Biochemist: The target is a bacterial transcriptional coactivator p15 (PC4) C-terminal domain-containing protein.

Target sequence: MADIKFDIVKSFGVISEGKDGWKKEVNLVSWNGRKPKLDIREWDENHEKMSKGITLTASEVAELKKILAGLDEDSFEE

Starting antibody Fv: VH: QVQLVQSGAEVKKPGSSVKVSCKVSGGSINRHAINWVRQAPGQGLEWMGRIILILNTVNYAQKFQGRVTITADESTSTAYMELSSLRSEDTAVYYCARFDSSTNLDIWGQGTMVTVSS VL: DIQMTQSPSSLSASVGDRVTITCQASQDIDDELNWYQHKPGKAPNLLISDASKLATGVPSRFSGSGSGTHFTFTISSLQPEDIATYYCQHSEIFTTVTFGQGTKLEIK

Predicted complex (target, then binder):
Amino acid sequence: MADIKFDIVKSFGVISEGKDGWKKEVNLVSWNGRKPKLDIREWDENHEKMSKGITLTASEVAELKKILAGLDEDSFEE
Amino acid sequence: QVQLVQSGAEVKKPGSSVKVSCKVSGGSINRHAINWVRQAPGQGLEWMGRIILILNTVNYAQKFQGRVTITADESTSTAYMELSSLRSEDTAVYYCARFDSSTNLDIWGQGTMVTVSS
Amino acid sequence: DIQMTQSPSSLSASVGDRVTITCQASQDIDDELNWYQHKPGKAPNLLISDASKLATGVPSRFSGSGSGTHFTFTISSLQPEDIATYYCQHSEIFTTVTFGQGTKLEIK
């Protein structure tokens, strides 16, 4: 029936909590039975509803780690 | 059983817009990816865009970016495709479709003929 | 957007012939490639999903193979009801969808 299926293969953590029990999570998610990708998005408390988010392949995660390692969070204060 | 029922045929003048509806019956539109595909006479299938309500996403083919707007109304289980600045080459049959390779069960609307003529 | 190039554009074959159609992707799409049959006046019909998975109710004479950028669709023994246009399609839920230009198959 539904053509959007997901399986949260592994949970890595919650980056923040929003309103009404929604959480911004980092997970490994298989969409429609395909190879799992890193997934960053908000989910409701039962993982029934989700926000717009982003997926990253393993190689994209490797590049993101390099970029984040060089990020100075003090720049957010300017 | 889920079905996609489209609005009827339309005749339009160049420069105008057309809005085709696609009602999902027998289920909720929220979890379906509703795609829009057209076929002009003598041409192949051409994907225009897709909306997924549960993911809050809309994607457009580059060719139609700026002319096509895809929306949906969850309360009526209806998706819409609006194509603006119509030209004669936009004459085609327009389909809404749910592609579902995981269940091997695609569902296509019956098609909507849009004729653009002066 | 990913480009899908299908070959040949048309072909003519006899009942019982083995028919092969190819599809080339402009970038690596893993196995995210479907094959469709389209007959005039009808909706397209899914034959093969994810490069090689036979869709439910589809005769076993239809098959697919490949991964990455090069894909092959085969009809092992052509039947009269197989007259149609065949399309390859790349589809992924977070990006765009692309159809190949199609292959018109006729019976001699």

Structural biologist: Every structure and every verdict on binding here is computed rather than measured.

Biochemist: Numbering sequentially along each chain, the first step makes heavy-chain A33H and I52F with light-chain E32Y and I93V. Predicted binding stays about equal: true or false?

Structural biologist: False; it is predicted to bind worse. Neither version has a reliable placement on the target, so contacts cannot say why. The starting design remains our template, the best so far.

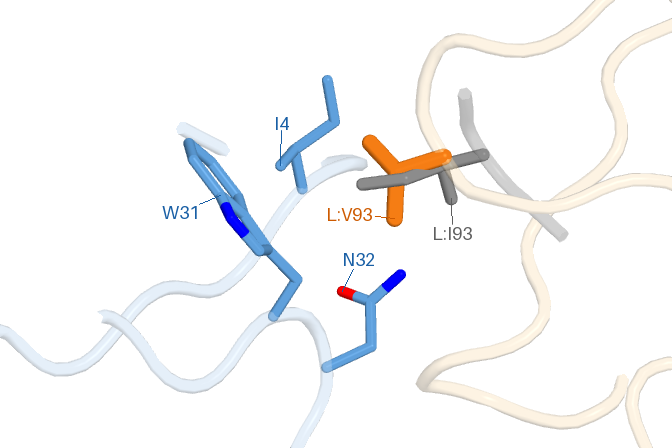
Light-chain I93V near target I4, W31 and N32, with the old side chain gray, the new one orange and target residues blue. The close-ups each come from a single predicted structure, whose polar contacts are dashed; the text counts only contacts that most of the models share.

Biochemist: With light-chain I93S and F94Y, does the modelled antibody hold on as well?

Structural biologist: No, it is predicted to hold on less well. Both edits make CDR-L3 more polar, but the poses are too uncertain to interpret. We keep neither.

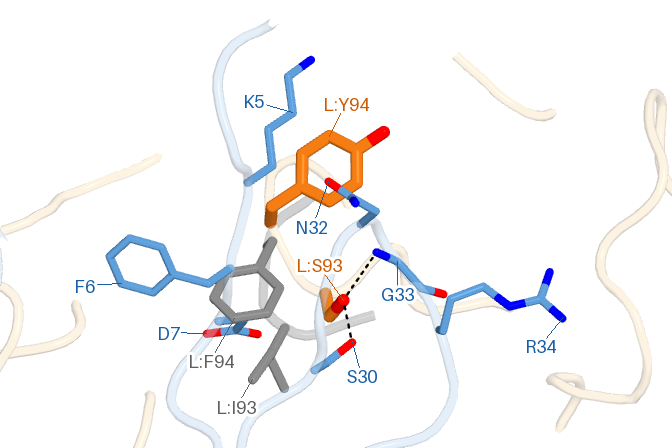
Light-chain F94Y and I93S near target F6, N32 and R34, with the old binder laid onto the new pose.

Biochemist: What's the likely effect of heavy-chain T103D?

Structural biologist: No real change is predicted. The new CDR-H3 aspartate finds no consistent partner on the target, and the template stands.

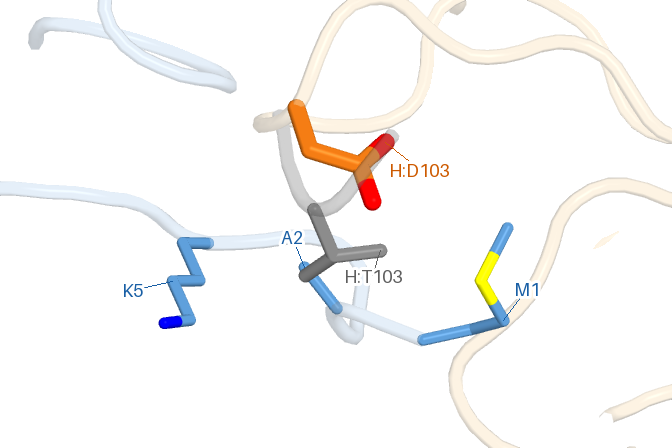
Heavy-chain T103D near target M1, A2 and K5.

Biochemist: Does light-chain I93L improve predicted binding?

Structural biologist: No, it stays about the same. The leucine rests against target I4, a reasonable hydrophobic pairing, but brings no clear advantage and is dropped.

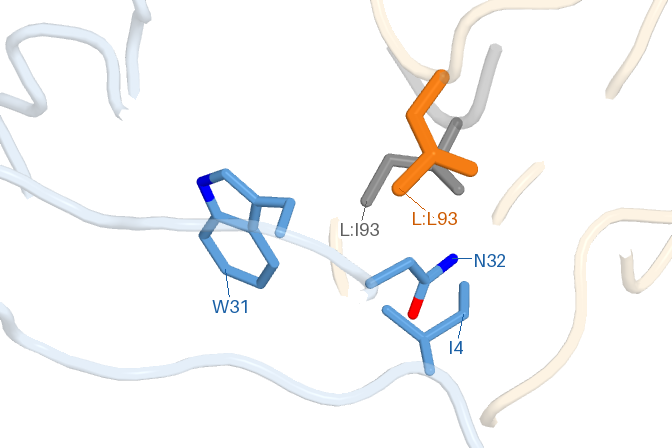
Light-chain I93L near target I4, W31 and N32.

Biochemist: Is a variant with heavy-chain R31K, L55A and T103D plus light-chain D30E expected to bind less or more avidly?

Structural biologist: More avidly, by prediction, and it becomes the template. There is now a credible pose. Heavy-chain K31 in CDR-H1 lies against target D3 and forms a backbone hydrogen bond with target I4. Heavy-chain A55 in CDR-H2 meets target M50 and pairs its backbone with target K52. Light-chain E30 in CDR-L1 forms a salt bridge with target K35, while heavy-chain D103 only grazes target A2. No single edit can take the credit, and heavy-chain T103D alone makes little difference.

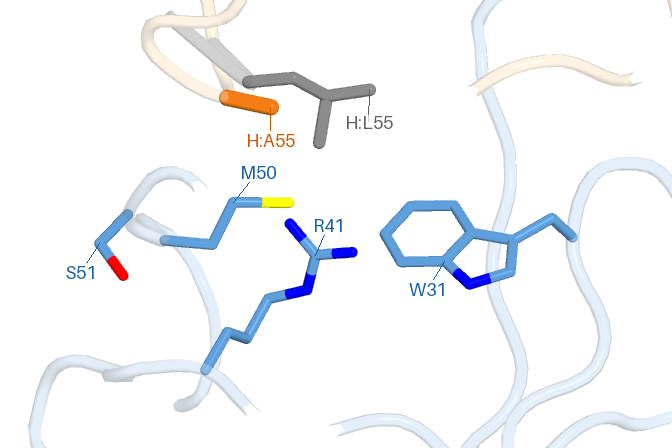
Heavy-chain L55A near target W31, R41, M50 and S51.

Biochemist: The light-chain E32I variant and the template are predicted to bind about equally. True or false?

Structural biologist: False; the variant is predicted to bind far better and is carried forward. In CDR-L1, the glutamate lies against target R34 and forms a salt bridge with target K37; isoleucine keeps only the first contact. Elsewhere, heavy-chain I54 gains packing against target F6, and heavy-chain S101 a backbone hydrogen bond with target A2. Light-chain S91 loses its hydrogen bond to target R34, and light-chain E92 its salt bridge with target K37. A nonpolar neighbour may suit the arginine's aliphatic stem and let the whole antibody settle better.

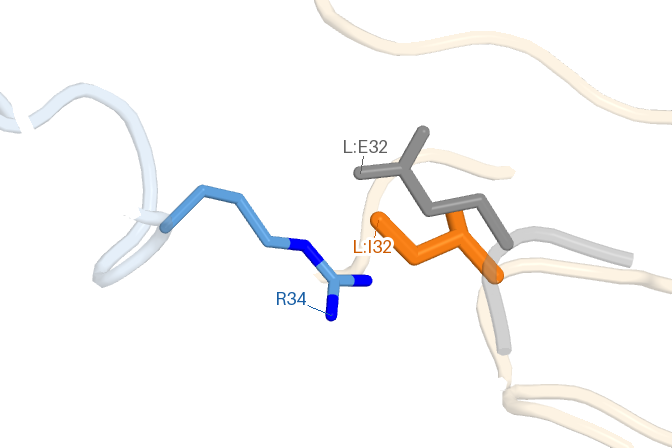
Light-chain E32I beside target R34, with the old binder laid onto the new pose.

Biochemist: Does the predicted grip hold up with heavy-chain H32S and A55L?

Structural biologist: No, it is computed to be far weaker, so the template stays. The CDR-H1 serine gives up the histidine's packing against target D3. Leucine presses on target W31 and M50, which alanine only skims. Despite some new packing elsewhere, hydrogen bonds vanish between heavy-chain N56 and target M50, and between heavy-chain S101 and target A2. The bulkier leucine may displace the loops, though this step cannot separate the edits.

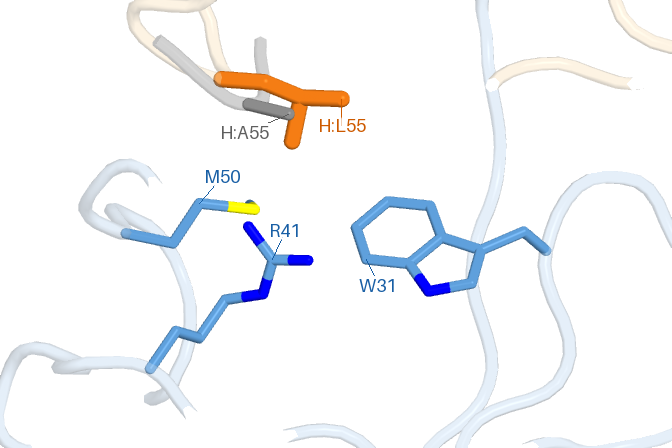
Heavy-chain A55L near target W31, R41 and M50.

Biochemist: What should we expect from heavy-chain N56Y, S101T and D103W with light-chain F94E?

Structural biologist: A large predicted loss, and none is kept. In the template, heavy-chain N56 and S101 hydrogen-bond to the target backbone, heavy-chain D103 bonds to target N32 and pairs with the charge of target R34, and light-chain F94 sits against target W31 and T55. The variant has no dependable pose. Removing a salt bridge and putting charge beside a tryptophan could both contribute.

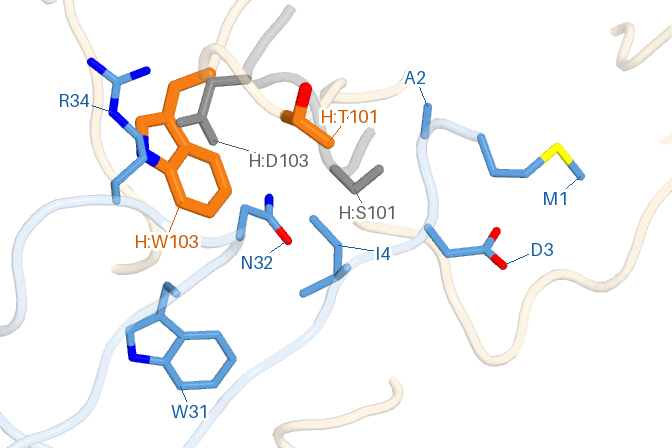
Heavy-chain S101T and D103W near target A2, N32 and R34.

Biochemist: Do heavy-chain D100L and D103L raise computed binding?

Structural biologist: No, computed binding falls sharply, and both are discarded. The leucines touch target A2 and R34 respectively, but both aspartates' hydrogen bonds to target N32 disappear, as does the salt bridge to target R34. Heavy-chain N56 also loses its bond to target M50, although light-chain E92 regains target K37. Greasy contact seems a poor substitute for this polar network in CDR-H3.

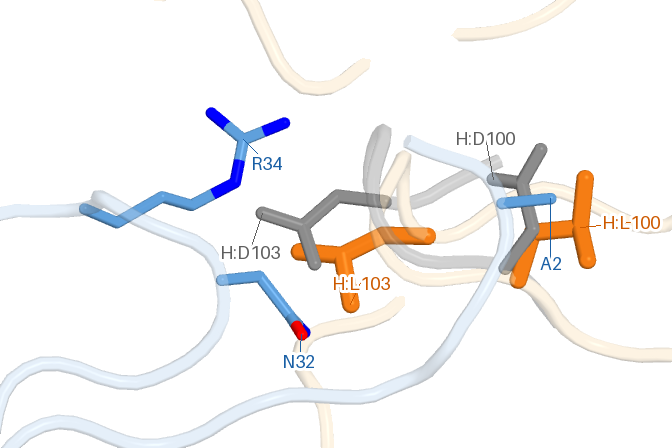
Heavy-chain D100L and D103L near target A2, N32 and R34.

Biochemist: With heavy-chain T57Q and light-chain I93S, is modelled binding tighter or looser?

Structural biologist: Far looser in the prediction, so the template is unchanged. Heavy-chain T57 hardly reaches target K52, whereas light-chain I93 nestles against target I4 and W31. A small polar serine plausibly leaves that hydrophobic patch uncovered, but the variant cannot be placed reliably, and the glutamine may matter too.

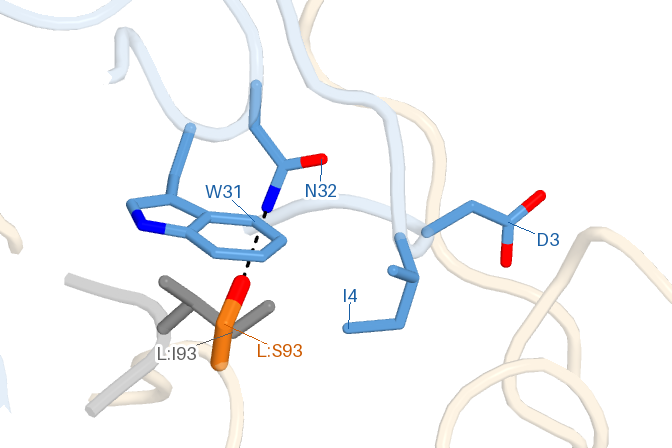
Light-chain I93S near target I4, W31 and N32.

Biochemist: Heavy-chain I54V and S101I with light-chain D50T and F94H leave predicted binding about equal. True or false?

Structural biologist: False; it is predicted to be far worse, and we keep none. The template's heavy-chain I54 and S101 contact target F6 and A2. Light-chain D50 in CDR-L2 forms a salt bridge with target R34, and light-chain F94 covers target W31 and T55. The edits remove that charge and reshape the packing surfaces, but with no trustworthy pose the cause stays open.

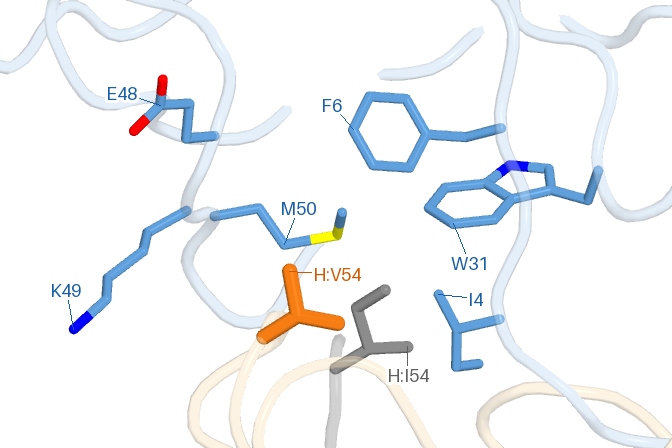
Heavy-chain I54V near target I4, F6, W31 and M50.

Biochemist: Is the antibody expected to hold on as well with heavy-chain K31R, A33G and D103T plus light-chain E92D?

Structural biologist: No, its predicted hold is far weaker, and the template stands. Heavy-chain A33 and light-chain E92 make only glancing contacts beforehand, while heavy-chain K31 engages target D3 and I4. Threonine cannot replace the salt bridge from heavy-chain D103 to target R34, which is one possible cause, though the variant's pose is unresolved.

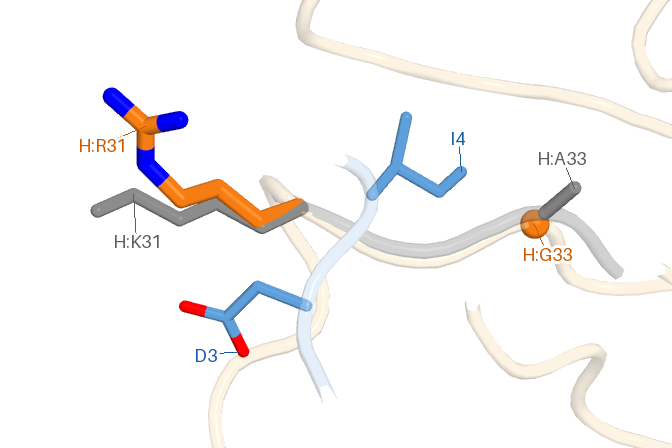
Heavy-chain K31R and A33G near target D3 and I4.

Biochemist: What's the likely effect of heavy-chain I54L and D100N?

Structural biologist: A predicted gain, making this the new template. Leucine keeps the isoleucine's contact with target F6 and also reaches target M50. Asparagine preserves the backbone hydrogen bond to target N32 while removing a charge. Heavy-chain H32 slips away from target D3. Fuller hydrophobic packing is an attractive explanation, but either edit could be responsible.

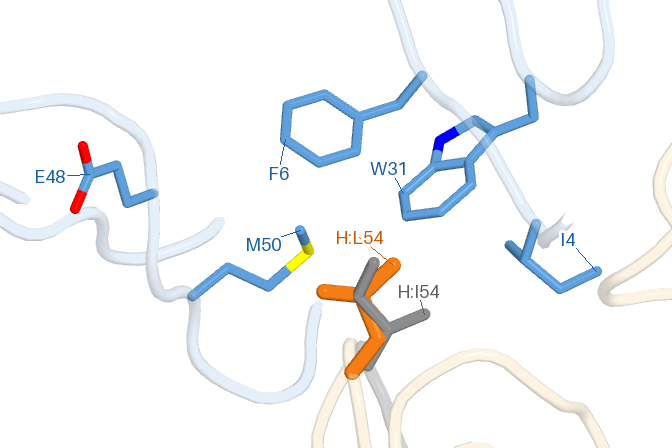
Heavy-chain I54L near target I4, F6, W31 and M50.

Biochemist: Does heavy-chain N56R make the modelled antibody bind better?

Structural biologist: No, predicted binding stays about the same. Arginine retains the hydrogen bond to the backbone of target M50 and adds packing against target S51 and K52, while heavy-chain S101 reaches target K5. The extra contact brings no evident benefit, so asparagine stays.

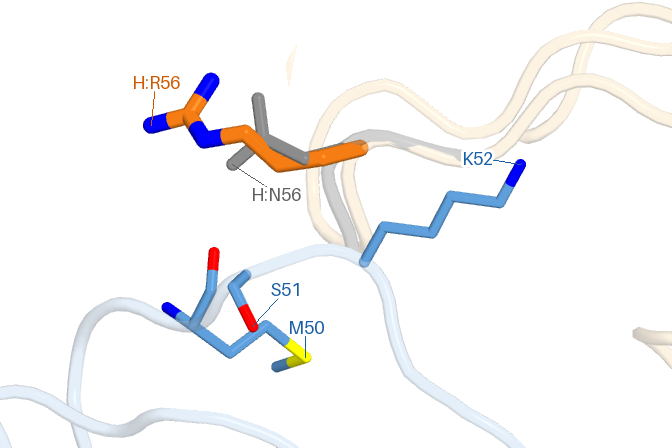
Heavy-chain N56R near target M50, S51 and K52.

Biochemist: Is the heavy-chain K31R and H32S variant computed to bind less or more avidly?

Structural biologist: About equally, by prediction, and it is not adopted. Arginine keeps the lysine's packing against target D3 and backbone bond with target I4, adding a salt bridge to that aspartate. Serine, like the histidine, scarcely meets the target. The shared backbone bond may matter more than which basic side chain is present.

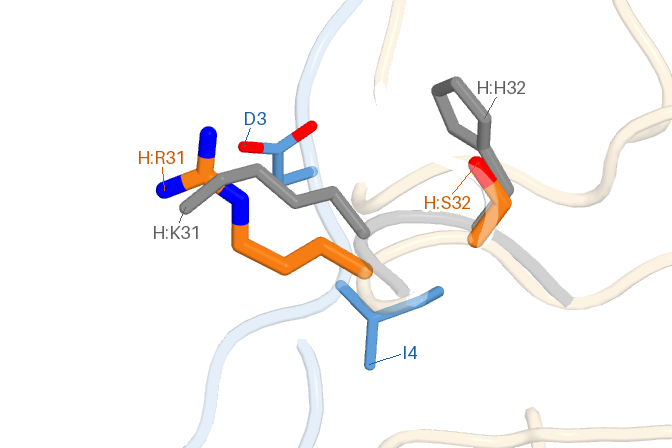
Heavy-chain K31R and H32S near target D3 and I4.

Biochemist: Heavy-chain H32S alone matches the template in predicted binding. True or false?

Structural biologist: True, they are predicted to bind about equally, and histidine stays. It brushes target D3 and I4, while serine brushes only the latter. This points toward heavy-chain A55L as the trouble in their earlier pairing, with the caveat that the histidine has a firmer contact to lose in that older template.

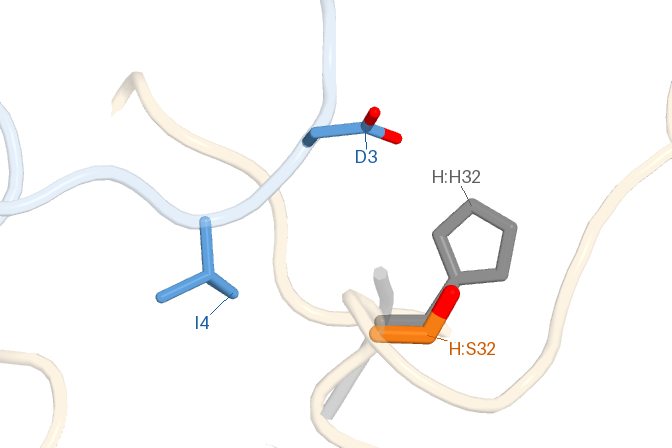
Heavy-chain H32S near target D3 and I4.

Biochemist: With heavy-chain N56E, does the modelled antibody still hold on as well?

Structural biologist: Yes, about as well in the prediction, so the template stays. Glutamate trades the hydrogen bond to the backbone of target M50 for one to that of target K52, and lies along target S51 and K52. Bonding to backbone may explain why either charge is tolerated here.

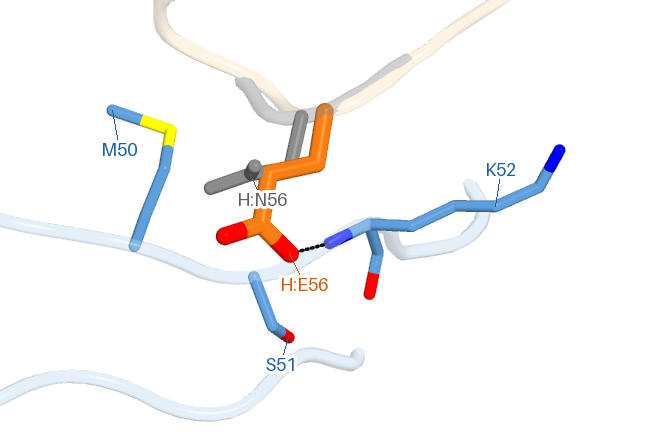
Heavy-chain N56E near target M50, S51 and K52.

Biochemist: Which design comes out best overall?

Structural biologist: The one carrying heavy-chain R31K, I54L, L55A, D100N and T103D with light-chain D30E and E32I. Its interface is confidently modelled, and it is predicted to bind far better than the start.

Its sequence: VH: QVQLVQSGAEVKKPGSSVKVSCKVSGGSINKHAINWVRQAPGQGLEWMGRIILLANTVNYAQKFQGRVTITADESTSTAYMELSSLRSEDTAVYYCARFNSSDNLDIWGQGTMVTVSS VL: DIQMTQSPSSLSASVGDRVTITCQASQDIEDILNWYQHKPGKAPNLLISDASKLATGVPSRFSGSGSGTHFTFTISSLQPEDIATYYCQHSEIFTTVTFGQGTKLEIK

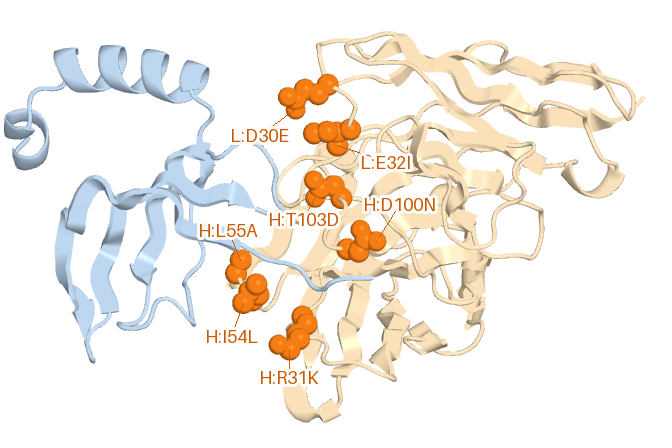
The whole final complex, with the target pale blue, the binder pale orange and side chains that differ from the start as orange spheres.

Biochemist: So what does this target want from a binder?

Structural biologist: The predictions favor surrounding target R34 with acids at heavy-chain 103 and light-chain 50, plus nonpolar isoleucine at light-chain 32, the one edit that gives a large gain by itself. Light-chain E92 supplies an acid for target K37. They also favor hydrophobic cover: heavy-chain L54 on target F6 and M50, and light-chain I93 and F94 across target I4, W31 and T55.

Hydrogen bonds involving backbone tie heavy-chain 31, 55, 56 and 100 to 102 to the target's loops. Heavy-chain 31 accepts lysine or arginine, 56 accepts asparagine, arginine or glutamate, and 55 appears best kept small. Although the evidence comes from combined edits, the predictions argue against bulk at heavy-chain 55, hydrophobic replacements at heavy-chain 100 and 103, and polar replacements at light-chain 93 and 94.